The target is ferrous iron transport protein A from Gemmatimonas.

Target sequence: MLTATPVLETPRSLIDIHVGERVAVGAVLFDVVRDHCLSIGIQTGVVMRCECCTSRSVRLRRDDGMQIELDRVYAAFVEVQPLH

Starting minibinder: DEERYIRWLYRVARLLKEMVEEIGGNESLLKEIDEILNKPPNDKSFELLDKLKDYIDEIAEKNPGAKNDELDVLYFIFEEILGFHEAYKFFKKQ

The two are predicted to dock like this:
């Protein structure tokens, strides 16, 4: 759970989306994050909706119905883009 | 570019703060991290890079017998950011 408001804003990431929001995965800059995300079905361009957030993870659902649990340490570094 | 990797450094610091809060008992480190988080990025963001390594080392030292998967991931991210920083310094010399 990210309750503090930092003075500096990073790019919007999977940790920053609201429950019910649909987003597309944008940049994933860091190899350790990218490799993990690929292994569970997340990569640039994938569209997902946030179903639940906890202090430790986000629960996401792909458009094909696949549900993914992503720990905050990865989710915080997965950029998102709005949908049209 | 330099602004992008600096912004990610601040997110590493924020996650480190959350880890320290969850572990508990280190109010002085929390204050140091908060001071960094409250400063805008500027010409002195290099100081943040130096301090983050010390913070990661301190957290690891205080948890020597337990594997912390989150800390390992943050360490790898930190190493990638250092690589970007060194590449930036190289290009700036040209």
């Amino acid at each position: 759970m990210l309750t503090a408001t930092p003075v500096l804003e990073t790019p919007r990431s999977l940790i920053d989306i609201h429950v019910g929001e649909r987003v597309a995965v944008g940049a994933v800059l860091f190899d350790v994050v990218r490799d993990h995300c690929l292994s569970i079905g997340i990569q640039t361009g994938v569209v997902m909706r946030c179903e639940c957030c906890t202090s430790r993870s986000v629960r996401l659902r792909r458009d094909d119905g696949m549900q993914i649990e992503l720990d905050r340490v990865y989710a915080a570094f997965v950029e998102v883009q709005p949908l049209h | 570019d330099e602004e992008r990797y600096i912004r990610w450094l601040y997110r590493v610091a924020r996650l480190l703060k959350e880890m320290v809060e969850e572990i508990g008992g280190n109010e002085s480190l929390l204050k140091e991290i908060d001071e960094i988080l409250n400063k805008p990025p500027n010409d002195k963001s290099f100081e943040l890079l130096d301090k983050l390594k010390d913070y990661i080392d301190e957290i690891a030292e205080k948890n020597p017998g337990a594997k912390n998967d989150e800390l390992d991931v943050l360490y790898f991210i930190f190493e990638e950011i250092l690589g970007f920083h060194e590449a930036y310094k190289f290009f700036k010399k040209q």

All structures and binding outcomes here are computational predictions, and none has been measured.

## Candidate 1

Q: Does the binder with R7K and P40N outperform the starting design?

A: No, they are predicted to perform alike. In helix 1, R7 lies against target T10 and P11, while K7 keeps only T10 but hydrogen-bonds to it, plausibly an even trade. The loop mutation gives up just a faint touch on target V7 and L8. The start remains the working design.

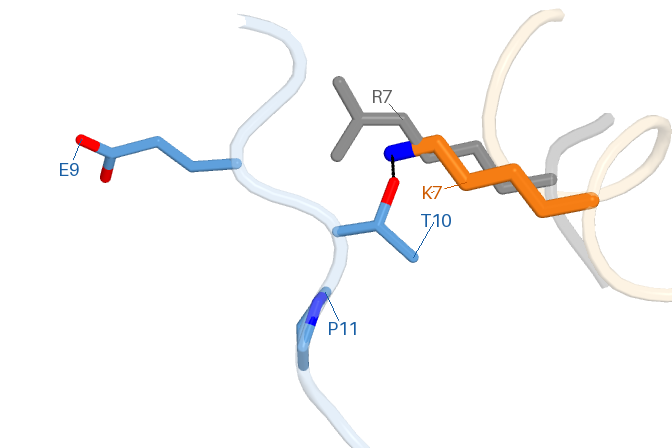
R7K near target E9, T10 and P11, with the old side chain gray, the new one orange and the target blue. Only one of the repeated predictions is pictured each time, with dashes for its possible hydrogen bonds; only those that persist from model to model count as bonds in the text.

## Candidate 2

Q: Do R11G and P41I make this a better or a worse binder?

A: A far worse one, by prediction, with no reliable bound pose. R11 had paired with target D16, hydrogen-bonded to T10, S13 and the A76 backbone, and rested on F77. Glycine has no side chain for this and tends to loosen helices. However, P41 had touched target L8, so either mutation could contribute.

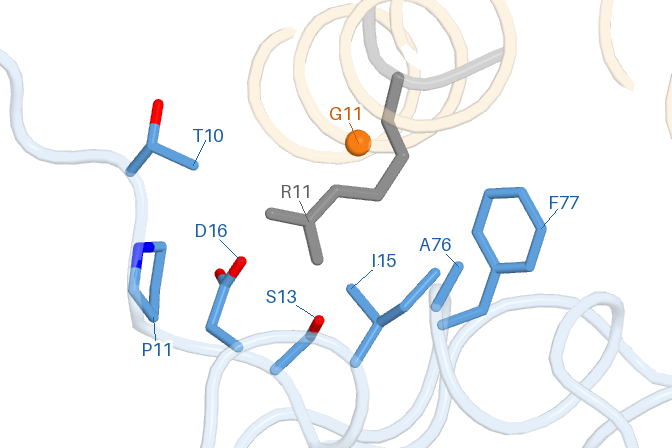
R11G with target T10, S13, D16, A76 and F77.

## Candidate 3

Q: Suppose helix 4 carries I77Y and E80K. Does the binder become poorer?

A: Yes, it is predicted to be much poorer and cannot be placed confidently. I77 had nestled among target F30, V33 and F77, where tyrosine may be too bulky. E80 had hydrogen-bonded to the backbone of target D31 and V32, and lysine cannot accept such bonds. The two effects cannot be separated.

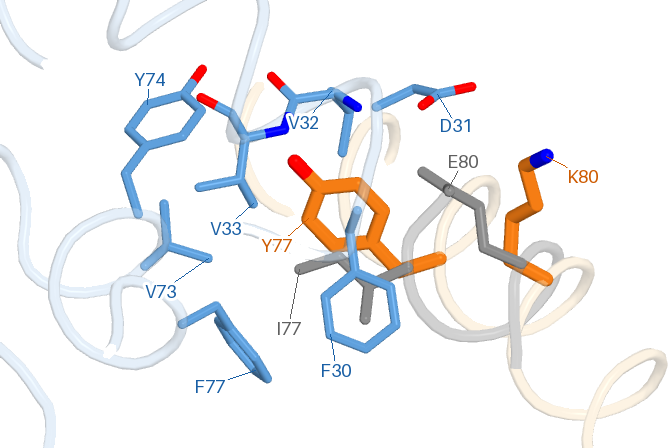
I77Y and E80K, laid onto the earlier pose, near target F30, D31, V32, V33 and F77.

## Candidate 4

Q: Consider E70A, in helix 4. Does it raise, lower or preserve binding?

A: It lowers predicted binding. E70 forms a salt bridge with target R72 and leans on target V73. Alanine only grazes that valine, and is probably too short to serve this charged edge of the site.

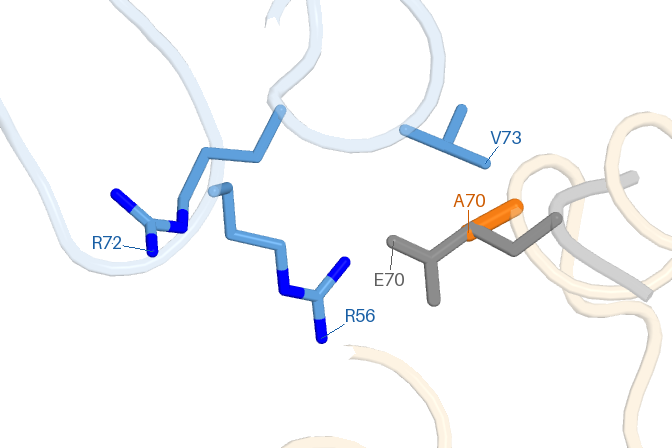
E70A near target R56, R72 and V73.

## Candidate 5

Q: What is your best estimate for F76K, in helix 4: does it strengthen, weaken or preserve binding?

A: It strengthens binding, by this estimate. Both side chains rest on target V32, so the local contact does not explain the gain. Lysine may supply enough hydrocarbon for the valine while its tip suits water. Elsewhere, binder R14 pairs with target D16, though binder W8 loses some packing. This becomes the working design.

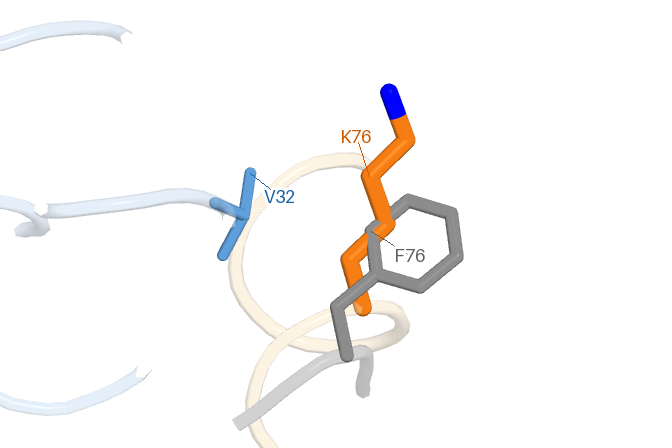
F76K beside target V32.

## Candidate 6

Q: Does adding R11K and V12W, in helix 1, outperform the working design?

A: Yes, in the prediction it does. R11 here touches target F77 and bonds to the P11 and A76 backbone. K11 keeps the P11 bond, adds one to target S13 and pairs with D16. W12 settles on target F77, which valine hardly reached, and binder W8 regains its packing. Better polar pairing and fuller aromatic cover may both help. The two mutations are carried forward.

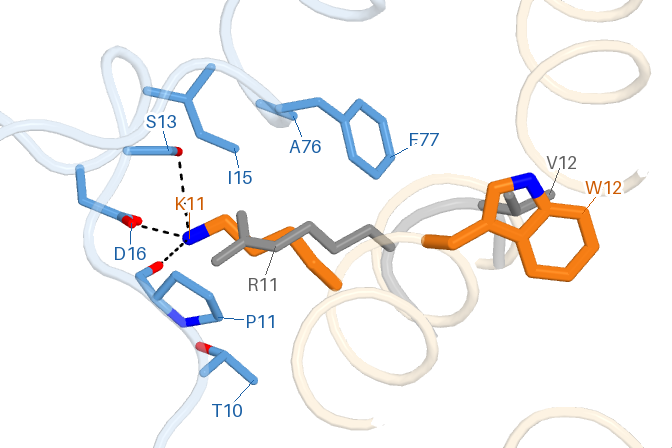
R11K and V12W with target P11, S13, D16 and F77.

## Candidate 7

Q: Does I81L, in helix 4, make a better or a worse binder?

A: A better one, as modelled. Both residues press on target F30, so the contacts give no clear reason. Leucine may fit the ring more comfortably, and it generally favors helices. L81 joins the working design.

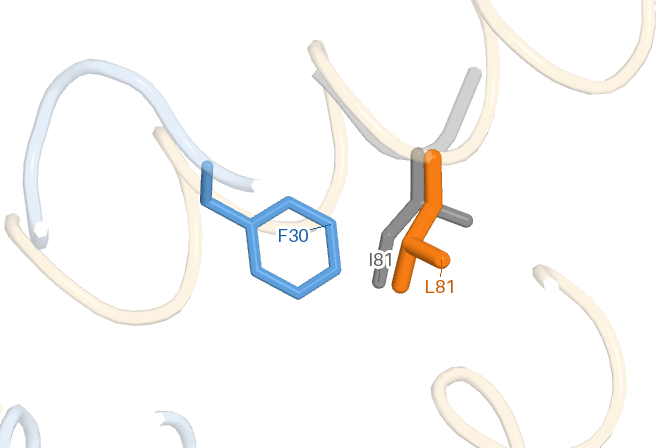
I81L beside target F30.

## Candidate 8

Q: Suppose F84D is present in helix 4. Is the binder poorer?

A: Yes, far poorer by prediction. F84 covers target L29 and F30, whereas aspartate makes no lasting contact, and binder W8 also slips off F30. A short, charged side chain seems ill suited to this oily patch.

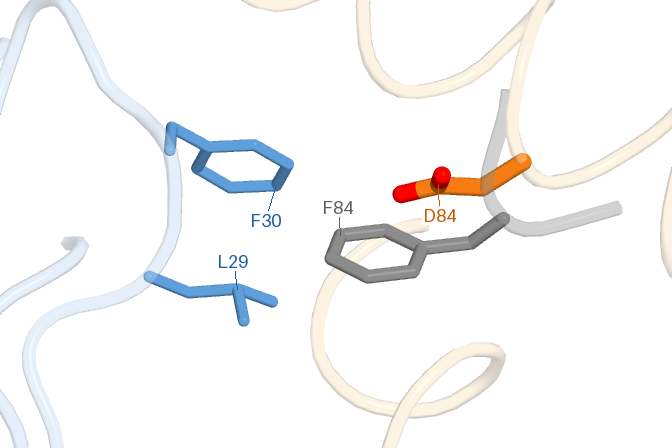
F84D near target L29 and F30.

## Candidate 9

Q: Consider R4Q with W8N, both in helix 1. Do they raise, lower or preserve binding?

A: They lower predicted binding sharply. W8 spans target P11, L29, F30, F77 and E79, but asparagine reaches only F30. Position 4 merely skims the target before and after. The lost ring is the likelier cause, though this pair alone cannot establish that.

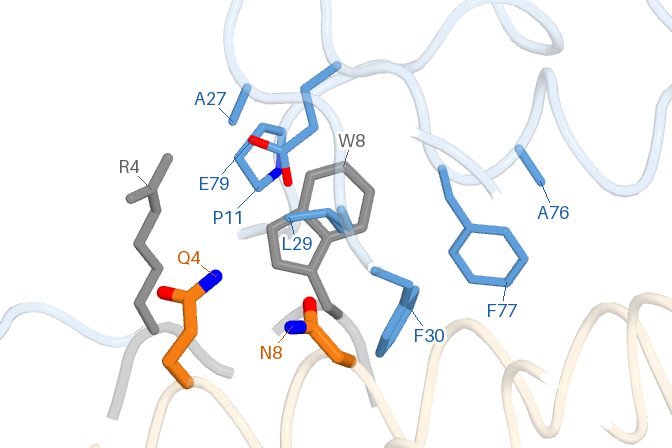
W8N and R4Q with target P11, A27, L29, F30, F77 and E79.

## Candidate 10

Q: By your estimate, do D50Y in helix 3 and K89E in helix 4 strengthen, weaken or preserve binding?

A: They weaken it, by this estimate. Neither position holds a steady target contact before or after. Binder F84 loses target L29, but the cause is unclear.

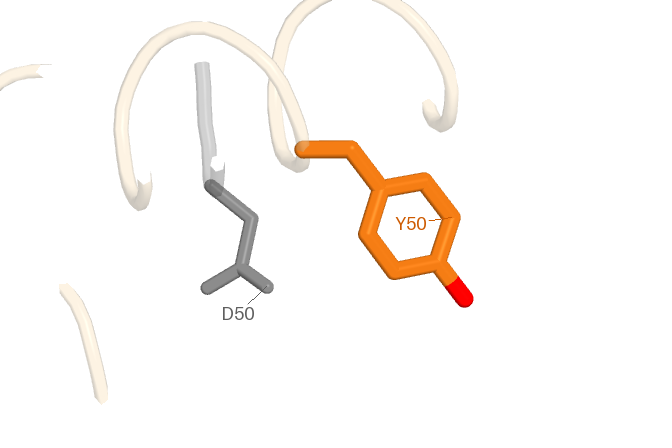
D50Y, with the old binder laid onto the new pose and no target residue close enough to draw.

## Candidate 11

Q: Does K93N, at the end of helix 4, outperform the working design?

A: No, it is predicted to underperform. Neither lysine nor asparagine engages the target, and small contact shifts elsewhere do not explain the decline.

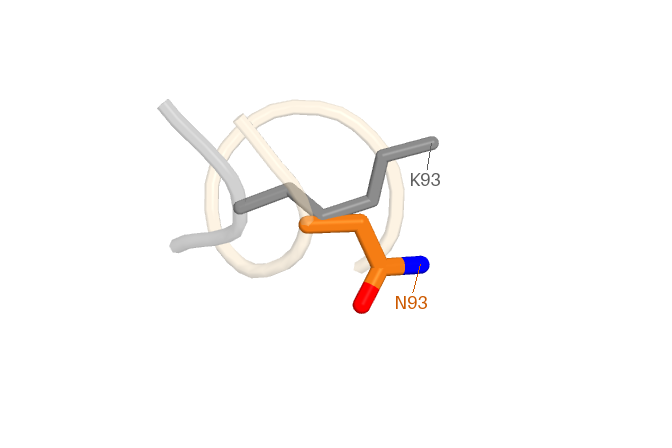
K93N, with no target residue near enough to show.

## Candidate 12

Q: Do R4Q and V73A give a better or a worse binder?

A: A worse one, as computed. Q4 rests on target L29, which arginine only brushed. In helix 4, A73 still meets target V73 and Y74, as the binder's valine did. Alanine may fill that space less well, but the loss cannot be assigned to either mutation.

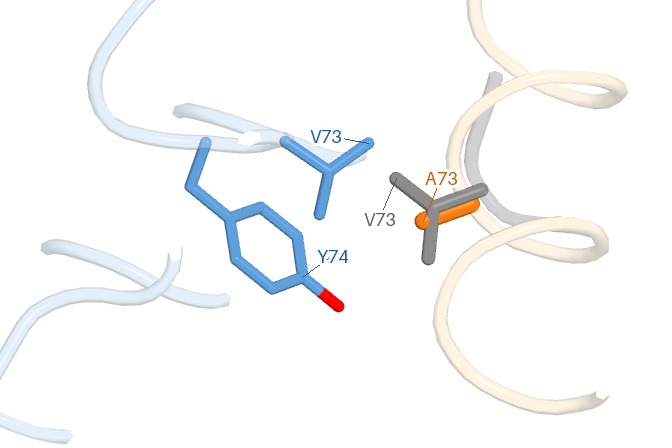
Binder V73A beside target V73 and Y74.

## Candidate 13

Q: Suppose R4Q is the only mutation. Does the binder become poorer?

A: Yes, the prediction is poorer. Arginine grazes target A27 and L29, and glutamine only L29. Removing positive charge near target E79, its partner in the starting design, may matter. This mutation could therefore account for the previous decline without V73A.

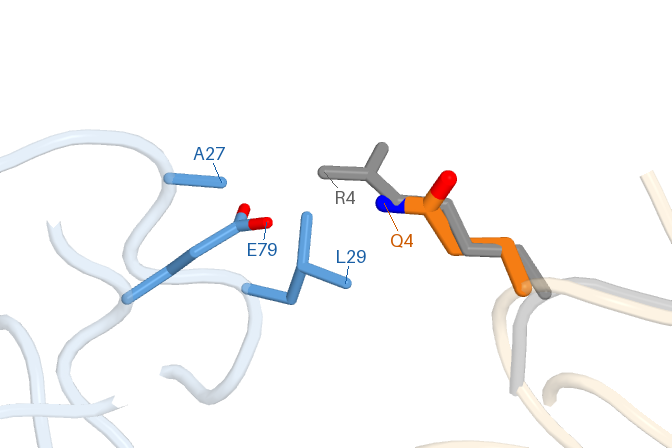
R4Q near target A27, L29 and E79.

## Candidate 14

Q: Consider E70R. Does it raise, lower or preserve binding?

A: It roughly preserves predicted binding. E70 pairs with target R56 and R72. Arginine sits near the like charge of R56, but pairs with target D71 and lies against V73. Taken with E70A, this suggests that a long side chain of either charge can find a partner here. The working design keeps E70.

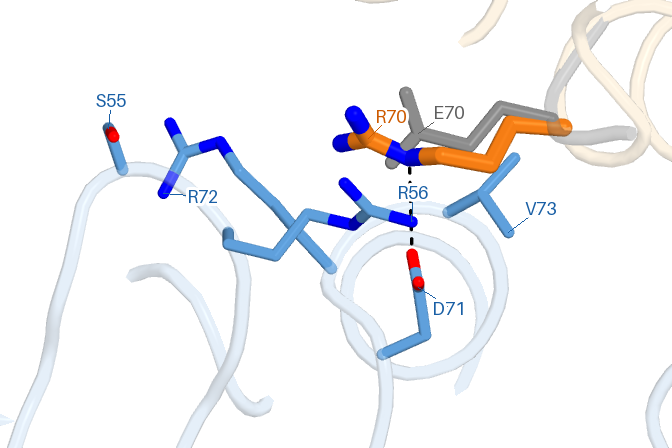
E70R with target R56, D71, R72 and V73.

## Candidate 15

Q: Would you estimate that E80P strengthens, weakens or preserves binding?

A: It weakens it greatly, by this estimate. Despite the nearby negative charge of target D31, E80 hydrogen-bonds to the D31 and V32 backbone. Proline loses those bonds and scarcely meets target F30. It may also distort helix 4, since binder F84 leaves target L29 and F30.

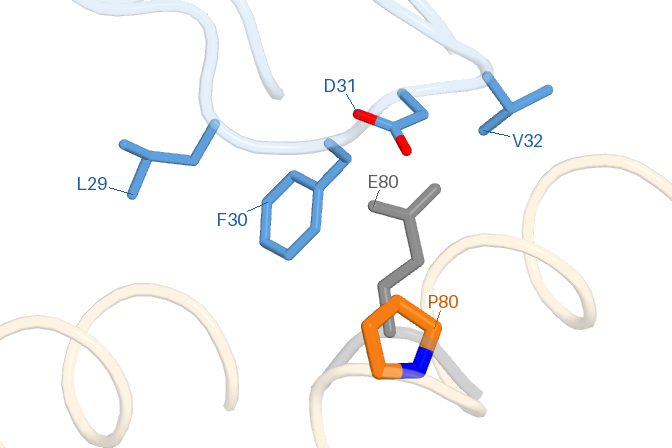
E80P near target F30, D31 and V32.

## Candidate 16

Q: Does I23V, in helix 1, outperform the working design?

A: No, it underperforms in the prediction. Neither residue has a steady hold on the target, but binder L15 loses target F77, and binder M19 loses target R72 and V73. The smaller side chain may support the helix less well.

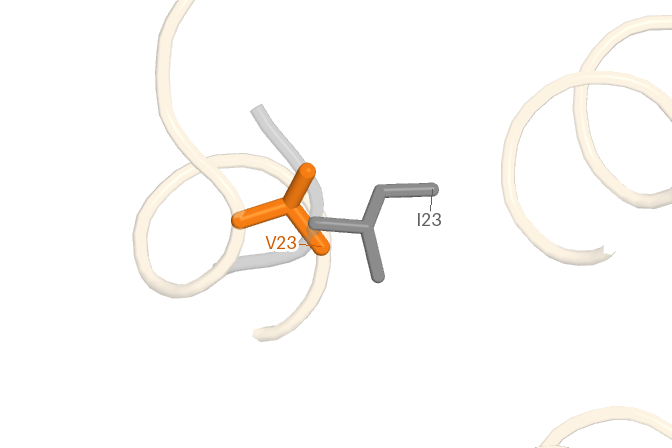
I23V, with no target residue within drawing range.

## Candidate 17

Q: Does W8N alone make a better or a worse binder?

A: A much worse one, as predicted. Of the tryptophan's broad footprint, only target F30 remains, and binder L74 loses target F77. W8N is thus enough to explain the large drop seen alongside R4Q, probably because a small polar group cannot cover this mostly hydrophobic surface.

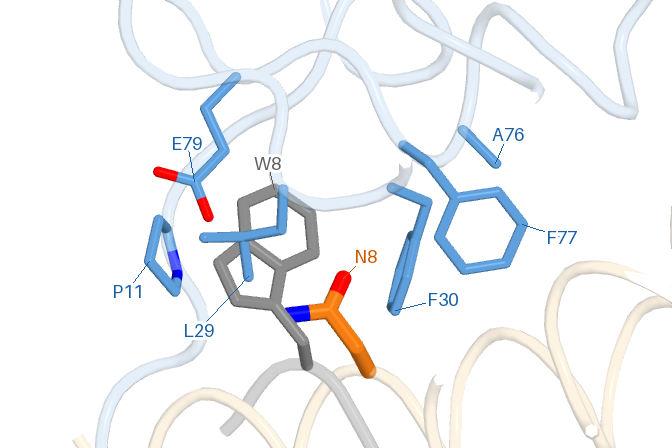
W8N with target P11, L29, F30, F77 and E79.

## Candidate 18

Q: Suppose R7Q is present. Is the binder poorer?

A: Yes, it is expected to be poorer. Glutamine keeps arginine's contact with target P11 and even bonds to the E9 backbone, but binder K11 loses target F77. Since lysine was tolerated here alongside P40N, positive charge may be worth more than the added bond.

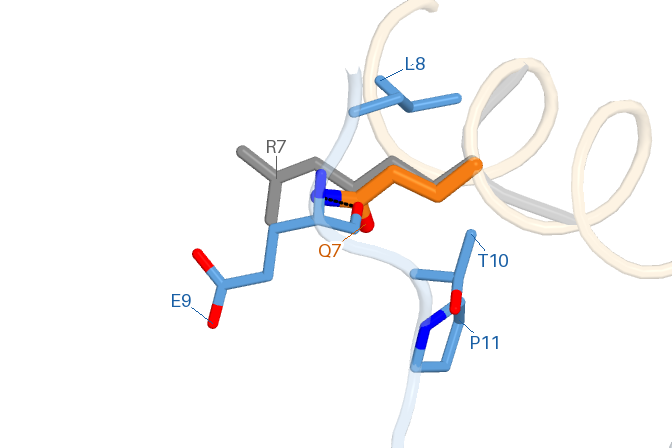
R7Q near target E9, T10 and P11.

## Candidate 19

Q: Consider M19L, in helix 1. Does it raise, lower or preserve binding?

A: Predicted binding is about preserved. Methionine lies on target R72 and V73, while leucine only skims R72, suggesting that these contacts add little. The working design keeps M19.

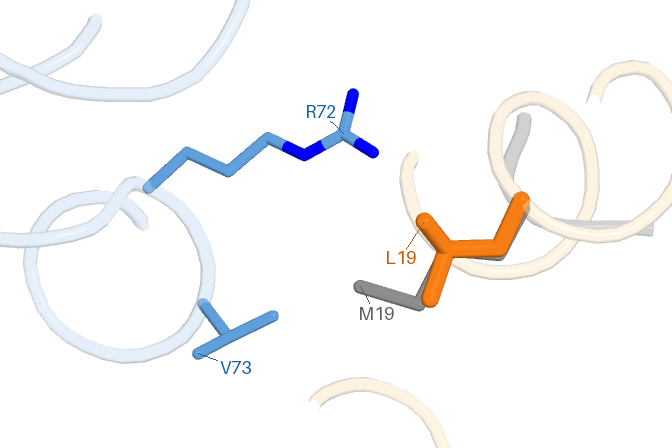
M19L near target R72 and V73.

## What this target wants

The best design carries R11K, V12W, F76K and I81L, and is predicted to bind far better than the start, with a confidently modelled interface.

Final sequence: DEERYIRWLYKWARLLKEMVEEIGGNESLLKEIDEILNKPPNDKSFELLDKLKDYIDEIAEKNPGAKNDELDVLYKIFEELLGFHEAYKFFKKQ

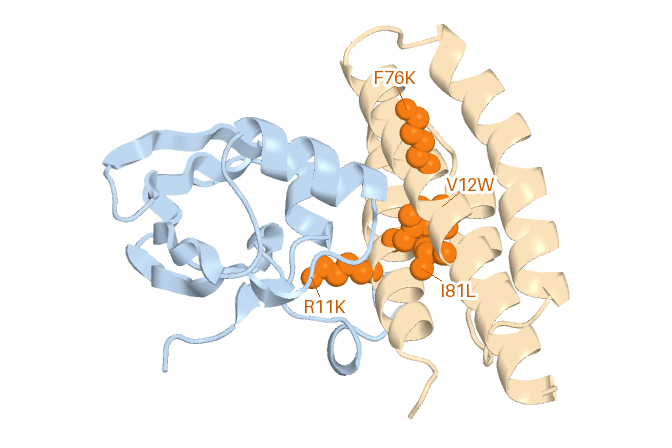
The final complex, with the target pale blue, the binder pale orange and the mutated side chains as orange spheres.

The predictions favor hydrophobic cover from helices 1 and 4 over target L29, F30, V33 and F77. On the binder, that means large aromatics at W8 and F84, with aliphatic I77 and L81 between them. W12 adds cover, though its benefit appears only together with K11.

Around that patch, they favor binder K11 reaching target S13 and D16, E80 bonding to the target's D31 and V32 backbone, and lysine over phenylalanine at 76. Binder positions 4 and 7 seem to prefer positive charge, and 70 a long side chain of either charge.

They disfavor small polar replacements at 8 and 84, proline at 80, and the pairs R11G with P41I and I77Y with E80K. Even residues off the interface, such as binder I23 and K93, are not free to change without a predicted cost.